Engineer: The target is L-threonylcarbamoyladenylate synthase from Mycoplasmoides: MQVYEPNEIDEIVYELKSGRAILIETDTQIGIVSIDPKLIYFLKKRPKHKKLIRFISDPYQVKTKNKLFYQLANHFWPGQITLIVNKIAYRIPNHPILLQILKQVNFLYSSSANISSMKPLENTLEAFSIKHFVRNEIDLVIVNGKSNSSIPSTIFNVDSGKIIRKGNMYNELVNFLKENGIKYDENLQKTI

The starting design is a 63-residue minibinder: MSEEEKKREEAKKILKEAFEEAKELFREFDASGPSEGSEEFDEFYQKITKVTADAYNEFQKLR

Here is the predicted structure of the unmutated complex.
């Protein structure tokens, strides 16, 4: 299994364009990123009905007329808020290596590298102890790095006004929504 | 060879050896097929975790 240092940007981009997924440090959890979403679903054994997040480098890569989307993106990005617009989840990660990679590719499909029923990864070299990753080494490369947070991004659906997931920057999101008179719904949190 | 190049070459060797050891341990595990919850299963998991931890620690010394 090939391992790169974070500063080997050109080699990392070559691997992505060659049809490999990358296990890499993010500003939150360790992630799996790829140009091909099928590879992430395969490597994570992720149910196909569960959506992936698109890592982007510029809010204008999102083709929408929704002014609320751009208001939130300009305030929170780069950062740990994921925005859903037109059923697609986007984030500009606050991570300098990922941002350099994203300038050389259009966008990356992303998911956390945590496999169900397993301890979250603390560093990317732990992939060597994951049987499914070792067996599929031709599809995966490793960028040396560590986890920066055990807490994922907060997810907000701009179209519905629903907070889908509480994560990093949740309180900051709620305060911003209130301060700007933006309606939101967190009914999933009010059952008790 | 520069000191930086020697460190990079040694780091690649450590990772290559650790990965080949991990592959061998998984081949042995598949061949034996130990039951989940057995001592043999737990011993295997300890061995593979140790390979990863040792490689990480040796790699960190070179940074």
């Amino acid at each position: 299994m090939q391992v790169y240092e974070p500063n080997e940007i050109d080699e990392i981009v070559y691997e992505l364009k060659s049809g490999r997924a990358i296990l890499i440090e993010t500003d939150t959890q360790i992630g799996i990123v790829s140009i091909d979403p099928k590879l992430i679903y395969f490597l994570k054994k992720r149910p196909k009905h569960k959506k992936l997040i698109r890592f982007i480098s510029d809010p204008y890569q999102v083709k929408t007329k929704n002014k609320l989307f751009y208001q939130l993106a300009n305030h929170f990005w780069p950062g740990q808020i994921t925005l859903i617009v037109n059923k697609i989840a986007y984030r500009i990660p606050n991570h300098p290596i990922l941002l350099q990679i994203l300038k050389q590719v259009n966008f990356l499909y992303s998911s956390s590298a945590n496999i169900s029923s397993m301890k979250p990864l603390e560093n990317t070299l732990e992939a060597f102890s994951i049987k499914h990753f070792v067996r599929n080494e031709i599809d995966l490369v490793i960028v040396n790095g560590k986890s920066n947070s055990s807490i994922p991004s907060t997810i907000f659906n701009v179209d519905s006004g629903k907070i889908i997931r509480k994560g990093n920057m949740y309180n900051e999101l709620v305060n911003f929504l209130k301060e700007n008179g933006i309606k939101y719904d967190e009914n999933l949190q009010k059952t008790i | 060879m520069s000191e930086e190049e020697k460190k990079r070459e040694e780091a690649k060797k450590i990772l290559k050896e650790a990965f080949e050891e991990a592959k061998e341990l998984f081949r042995e595990f598949d061949a034996s097929g130990p039951s989940e919850g057995s001592e043999e299963f737990d011993e295997f998991y300890q061995k593979i975790t140790k390979v990863t931890a040792d490689a990480y620690n040796e790699f960190q010394k070179l940074r």

Where do they meet?

Analyst: The structures and binding outcomes here are all computed, not measured. The binder's two helices cover a hydrophobic patch formed by the target's Met1, Val3, Leu125, Phe128 and Val134. Around it lie the target's acidic Glu5, Glu8 and Glu137 and basic Lys131 and Arg135. Each design is compared with the best so far, the template.

Engineer: The binder's Ala11, in helix 1, has no lasting target contact. What happens to affinity with A11R?

Analyst: Predicted affinity holds steady, so the template stays. Arg11 forms a salt bridge with the target's Glu5, but the cost of desolvating and ordering a long side chain may cancel the benefit.

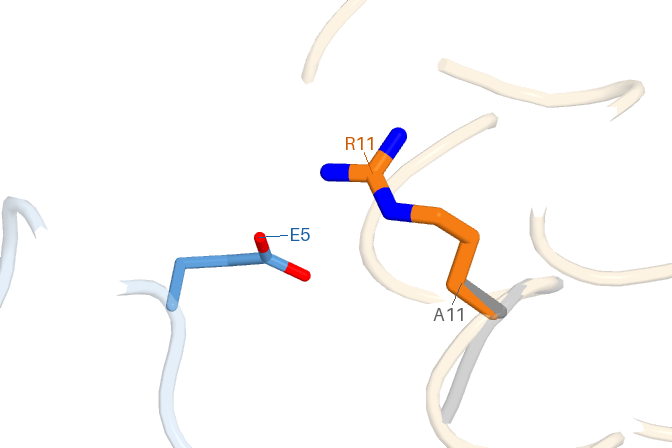
A11R is shown with the old side chain in gray, the new one in orange and the target's Glu5 in blue. Throughout, dashed lines are the polar contacts of just the one model drawn; some don't hold up in repeat predictions, and the text doesn't count them.

Engineer: Phe29, in helix 1, grazes the target's Lys131. Is binding gained or reduced with F29Y?

Analyst: Neither; predicted binding is unchanged, and Phe29 stays. Tyrosine brushes Lys131 just as lightly, so its hydroxyl seems to add little.

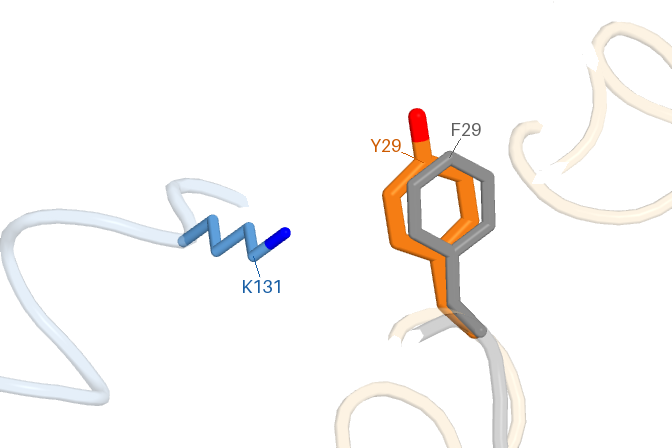
F29Y is shown beside the target's Lys131.

Engineer: In helix 1, Leu15 touches the target's Val3 and Leu125, Ala18 its Phe128, and Phe19 its Met1, Phe128, Val134 and Glu137. Does a design with L15Q, A18I and F19Y outperform the template?

Analyst: No, it is predicted to underperform by a wide margin and is dropped. Its placement on the target is too uncertain to read contacts from. Added polarity or bulk may disturb the hydrophobic patch, but no single mutation can be blamed.

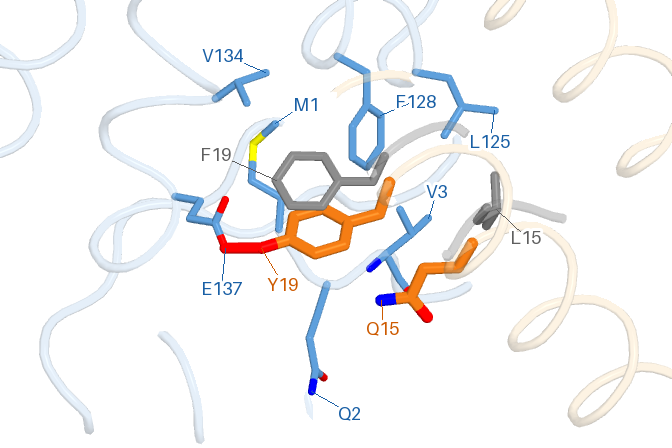
F19Y and L15Q are shown among target residues including Met1, Val3, Leu125, Phe128 and Val134.

Engineer: Phe19 sits on that patch, while in helix 2, Ile48 meets the target's Ser129 and Tyr56 its Asn123 and Leu125. Which way does affinity move with F19M, I48L and Y56T?

Analyst: Downward, in the prediction, so the template stands. No reliable bound arrangement emerges. Losing both aromatic rings plausibly removes broad packing surfaces, though the mutations' effects cannot be separated.

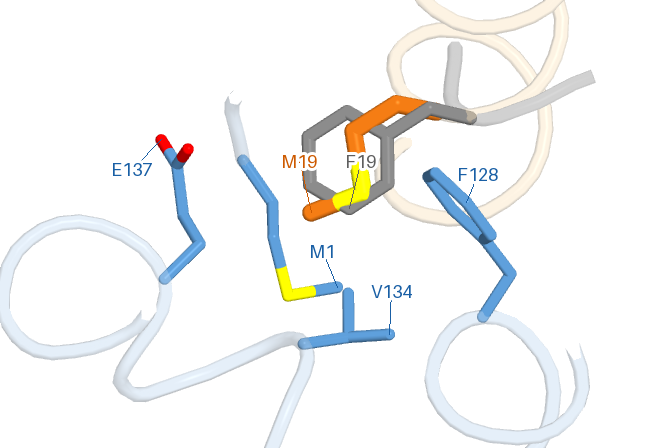
F19M is shown with the target's Met1, Phe128, Val134 and Glu137.

Engineer: The binder's Leu15 lies against the target's Val3 and Leu125. Is L15T an improvement over the template?

Analyst: Yes, a predicted improvement, and it becomes the template. Thr15 keeps the Val3 contact and gives up Leu125, so contacts alone don't explain the gain. Perhaps a compact, branched side chain fits here more easily than a longer one.

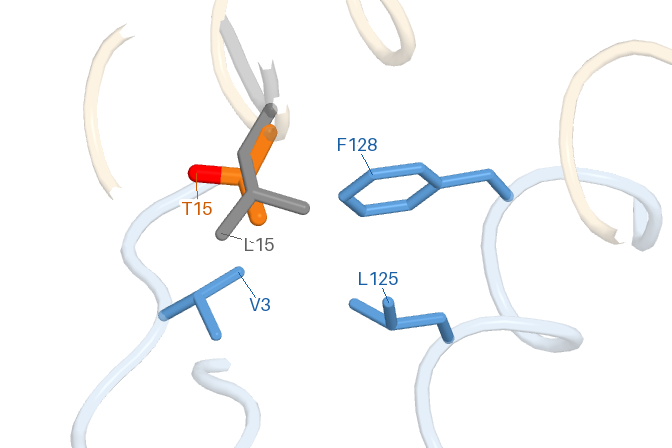
L15T is shown with the target's Val3, Leu125 and Phe128.

Engineer: Phe26, in helix 1, rests on the target's Ser129, Ile130, Lys131 and Val134. In helix 2, Phe59 touches the target's Glu5, Leu125 and Asn144, while Lys61 has no regular partner. Which direction does binding move with F26W, F59V and K61A?

Analyst: Upward, as modelled, and all three join the template. Trp26 hydrogen-bonds to the backbone of the target's Phe128 while lying against Ser129, Lys131 and Val134. Val59 only skims Glu5 and Asn144, and Ala61 stays clear. Elsewhere, the binder's Lys12 gains a salt bridge to Glu8, its Thr15 reaches Leu125 and its Tyr45 meets Ser129, while its Lys23 leaves Val134 and its Thr52 leaves Ser129. The indole NH, a donor that phenylalanine lacks, may contribute, but its effect isn't isolated.

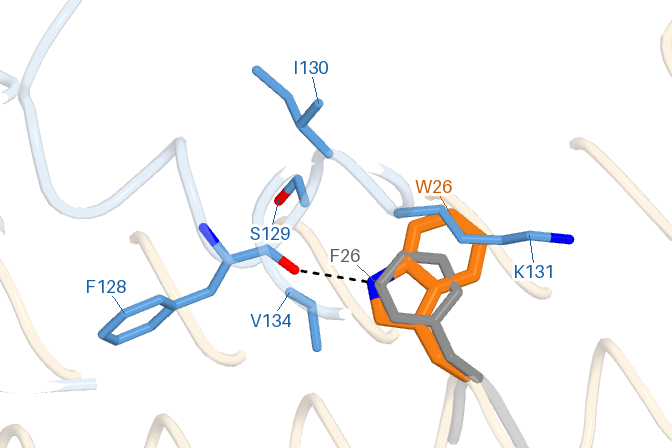
F26W is shown with the target's Phe128, Ser129, Ile130, Lys131 and Val134.

Engineer: The binder's Ala11 now just reaches the target's Glu5. What happens to affinity with A11N?

Analyst: Predicted affinity rises, making this the template. Asn11 sits against Glu5 and hydrogen-bonds to it, and the binder's Lys12 gains a hydrogen bond to the target's Val3 backbone. A short amide may cost less to hold in place than arginine, although that mutation was made on an earlier template.

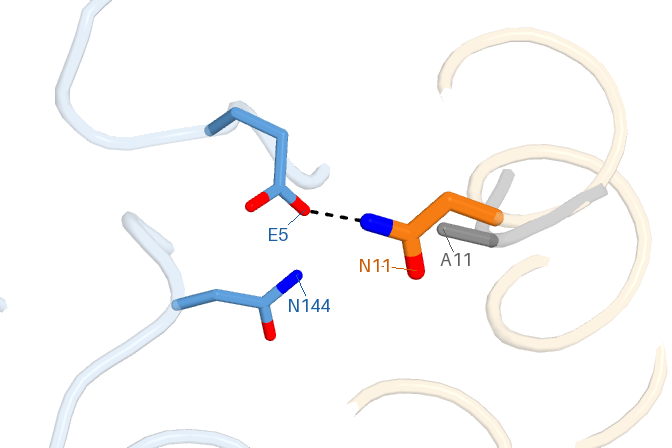
A11N is shown with the target's Glu5 and Asn144.

Engineer: Ile48, in helix 2, leans on the target's Ser129. Is binding gained or reduced with I48S?

Analyst: Reduced, by prediction, so Ile48 stays. Ser48 hydrogen-bonds to Ser129 through both side chain and backbone, while the binder's Glu4 loses its bond to the target's Asn7. The new bonds probably just replace bonds to water, without repaying the lost nonpolar bulk.

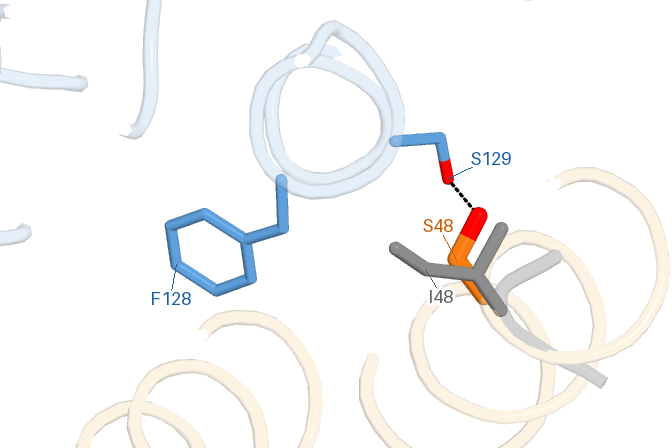
I48S is shown with the target's Phe128 and Ser129.

Engineer: Lys6, in helix 1, makes no persistent contact. Does K6R outperform the template?

Analyst: No, they are predicted to perform alike, and Lys6 remains. Arg6 also stays off the target, so the swap likely matters little. The bond from the binder's Glu4 to Asn7 disappears here too, without evident cost.

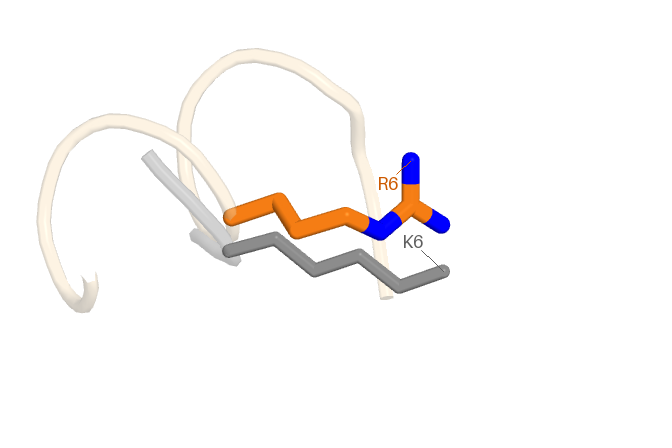
K6R is shown with no target residue near enough to draw.

Engineer: Asp30, in helix 1, forms salt bridges with the target's Lys131 and Arg135, and Val59 lightly touches its Glu5, Leu125 and Asn144. Which way does affinity move with D30S and V59Y?

Analyst: Sharply downward in the prediction, and neither is kept. Ser30 has only a hydrogen bond to Lys131. Tyr59 hydrogen-bonds to Glu5 and presses on Asn144, but the binder's Arg63 loses its salt bridge to Glu5, and its Lys12 loses the Val3 backbone. Lost charge pairing and crowding by tyrosine could both contribute.

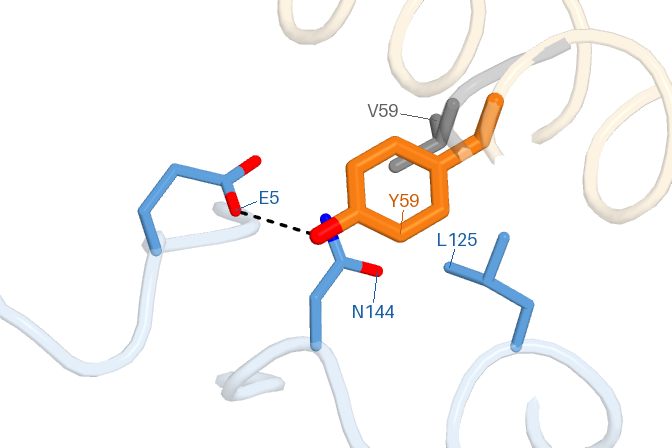
V59Y is shown with the target's Glu5, Leu125 and Asn144.

Engineer: Lys12, in helix 1, bonds to the target's Val3 backbone and pairs with its Glu8. Is K12L an improvement?

Analyst: No, it's a predicted step backward, so Lys12 stays. Leu12 merely grazes the target's Gln2. Leucine can make neither polar interaction, which likely outweighs a new hydrogen bond from the binder's Thr52 to Ser129.

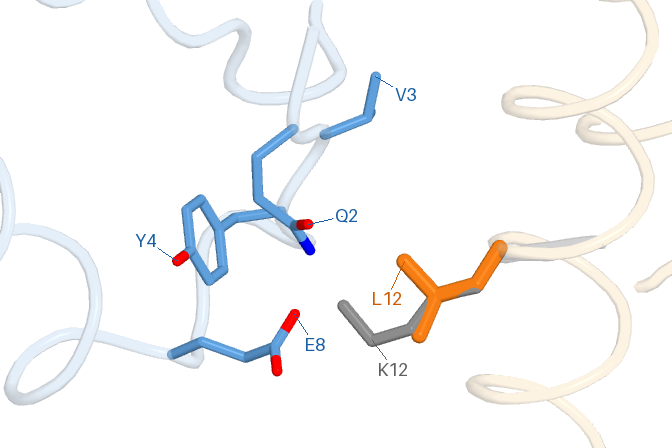
K12L is shown with the target's Gln2, Val3, Tyr4 and Glu8.

Engineer: The binder's Asn11 bonds to Glu5, its Lys12 holds Val3 and Glu8, and its Val59 skims Glu5, Leu125 and Asn144. Which direction does binding move with N11L, K12R and V59N?

Analyst: Downward, as computed, leaving the template unchanged. Leu11 touches Glu5 without a hydrogen bond, Arg12 keeps the Glu8 salt bridge but misses the Val3 backbone, and Asn59 hardly reaches Leu125 and Asn144. The binder's Thr15 shifts from Leu125 to Phe128. The missing hydrogen bonds are a plausible cause, though each mutation's share is unknown.

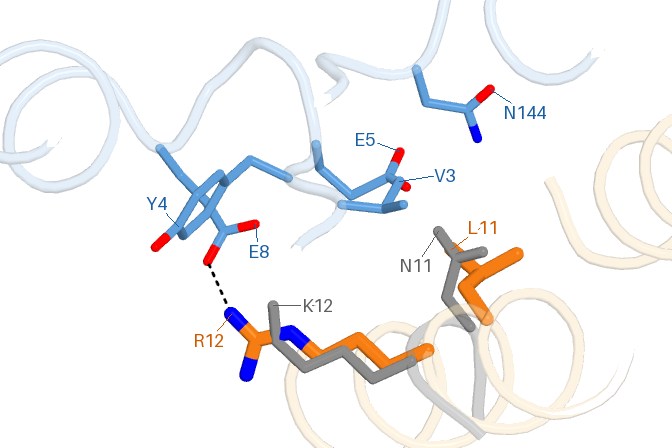
K12R and N11L are shown with the target's Val3, Tyr4, Glu5, Glu8 and Asn144.

Engineer: In helix 1, Glu4 hydrogen-bonds to the target's Asn7 and Arg8 lies against its Glu8. Tyr45, in helix 2, brushes the target's Met118 and Ser129. What happens to affinity with E4S, R8F and Y45E?

Analyst: It is expected to hold steady, and none is carried forward. Ser4 and Glu45 make no lasting contact, while Phe8 rests on the target's Glu5 and Glu8. These positions may be tolerant, or gains and losses may cancel.

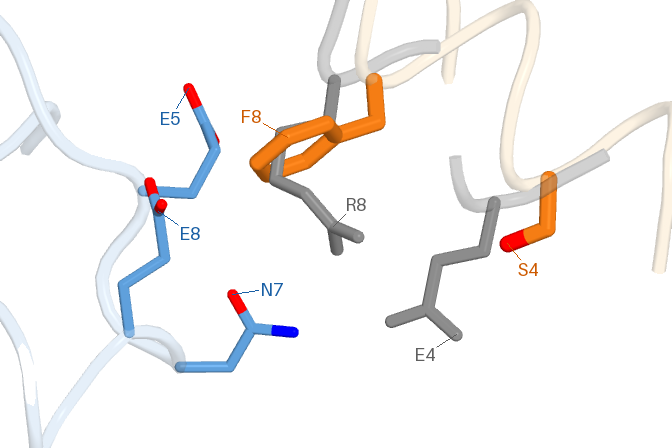
R8F and E4S are shown with the target's Glu5, Asn7 and Glu8.

Engineer: Ala18, in helix 1, sits against the target's Phe128. Is binding gained or reduced with A18K?

Analyst: Neither, by prediction, so Ala18 stays. Lys18 makes only glancing contact with Phe128, and the binder's Thr52 picks up Ser129. The flexible lysine may turn its charge toward water.

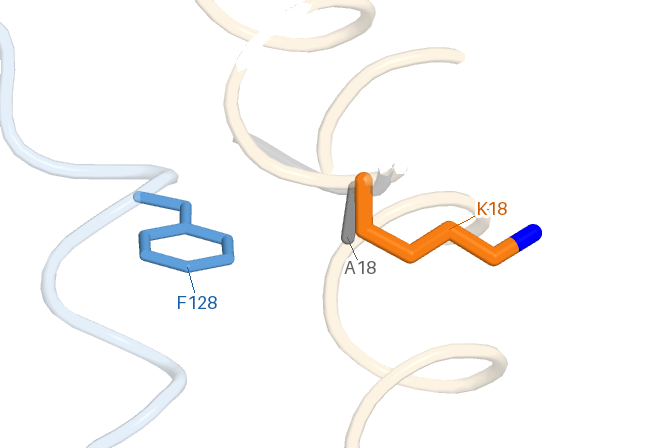
A18K is shown beside the target's Phe128.

Engineer: Arg63, in the binder's terminal loop, forms a salt bridge with the target's Glu5. Does R63Q outperform the template?

Analyst: No, their predicted binding is alike, and Arg63 remains. Gln63 has no stable target contact, suggesting that a salt bridge from a chain end is worth little here.

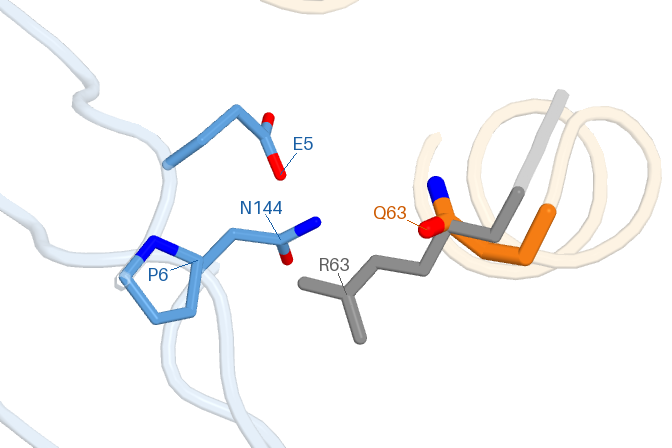
R63Q is shown with the target's Glu5, Pro6 and Asn144.

Engineer: Asp30 pairs with the target's Lys131 and Arg135, and Thr52, in helix 2, touches the target's Leu125, Glu126 and Phe128. Which way does affinity move with D30E and T52I?

Analyst: Upward, as predicted, and both enter the template. Glu30 preserves the salt bridges, and Ile52 keeps threonine's contacts while adding Ser129. The binder's Glu4 and Ala18 let go of Asn7 and Phe128, respectively. Isoleucine may suit the hydrophobic patch better, and glutamate may reach its partners more easily, but neither is tested alone.

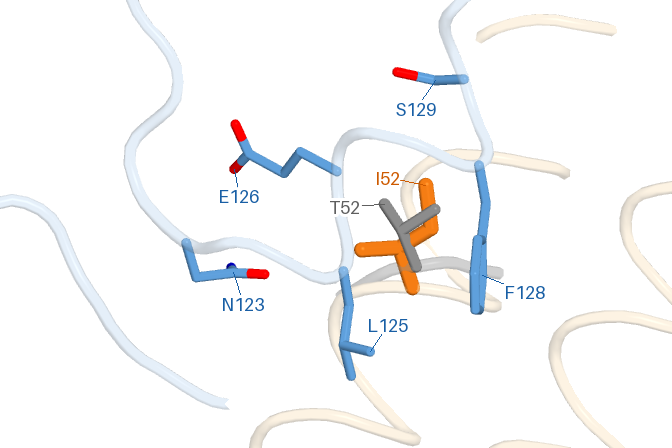
T52I is shown with the target's Asn123, Leu125, Glu126, Phe128 and Ser129.

Engineer: Which design is best overall?

Analyst: The one carrying A11N, L15T, F26W, D30E, T52I, F59V and K61A: MSEEEKKREENKKITKEAFEEAKELWREFEASGPSEGSEEFDEFYQKITKVIADAYNEVQALR

It is predicted to bind far better than the starting design, with a confidently modelled interface.

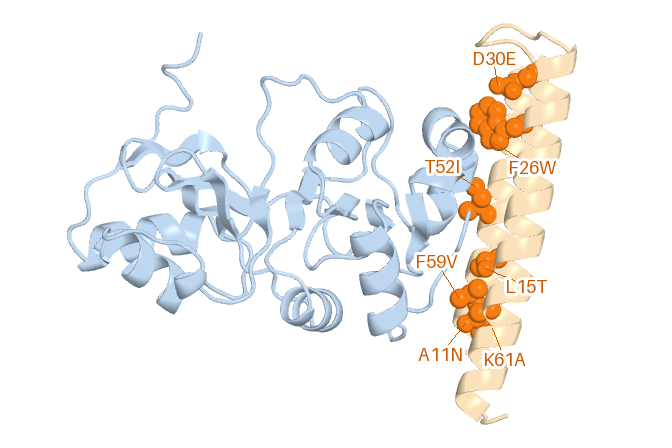
The final complex is shown with the target in pale blue, the binder in pale orange and the mutated side chains as orange spheres.

Engineer: What does this target want from a binder?

Analyst: The predictions favor a hydrophobic center, with the binder's Phe19, Trp26, Ile48 and Ile52 covering the surface around the target's Phe128 and Ser129, and Tyr56 against its Asn123. Trp26 also offers the target's backbone a hydrogen bond, and compact threonine is preferred to leucine at binder position 15.

Around that center, they favor matched polar groups: Asn11 for the target's Glu5, Lys12 for its Glu8 and Val3 backbone, and an acid at position 30 for its Lys131 and Arg135. The binder's Lys23 pairs with Glu137 but is never varied. Binder positions 6, 18, 29 and 63 tolerate the single mutations tried.

The predictions disfavor replacing Lys12 with a nonpolar residue or trading Ile48's bulk for serine's hydrogen bonds. Less certainly, because these mutations come in groups, they discourage removing the rings at positions 19 and 56, adding a hydroxyl at 19, neutralizing 30 or placing tyrosine at 59.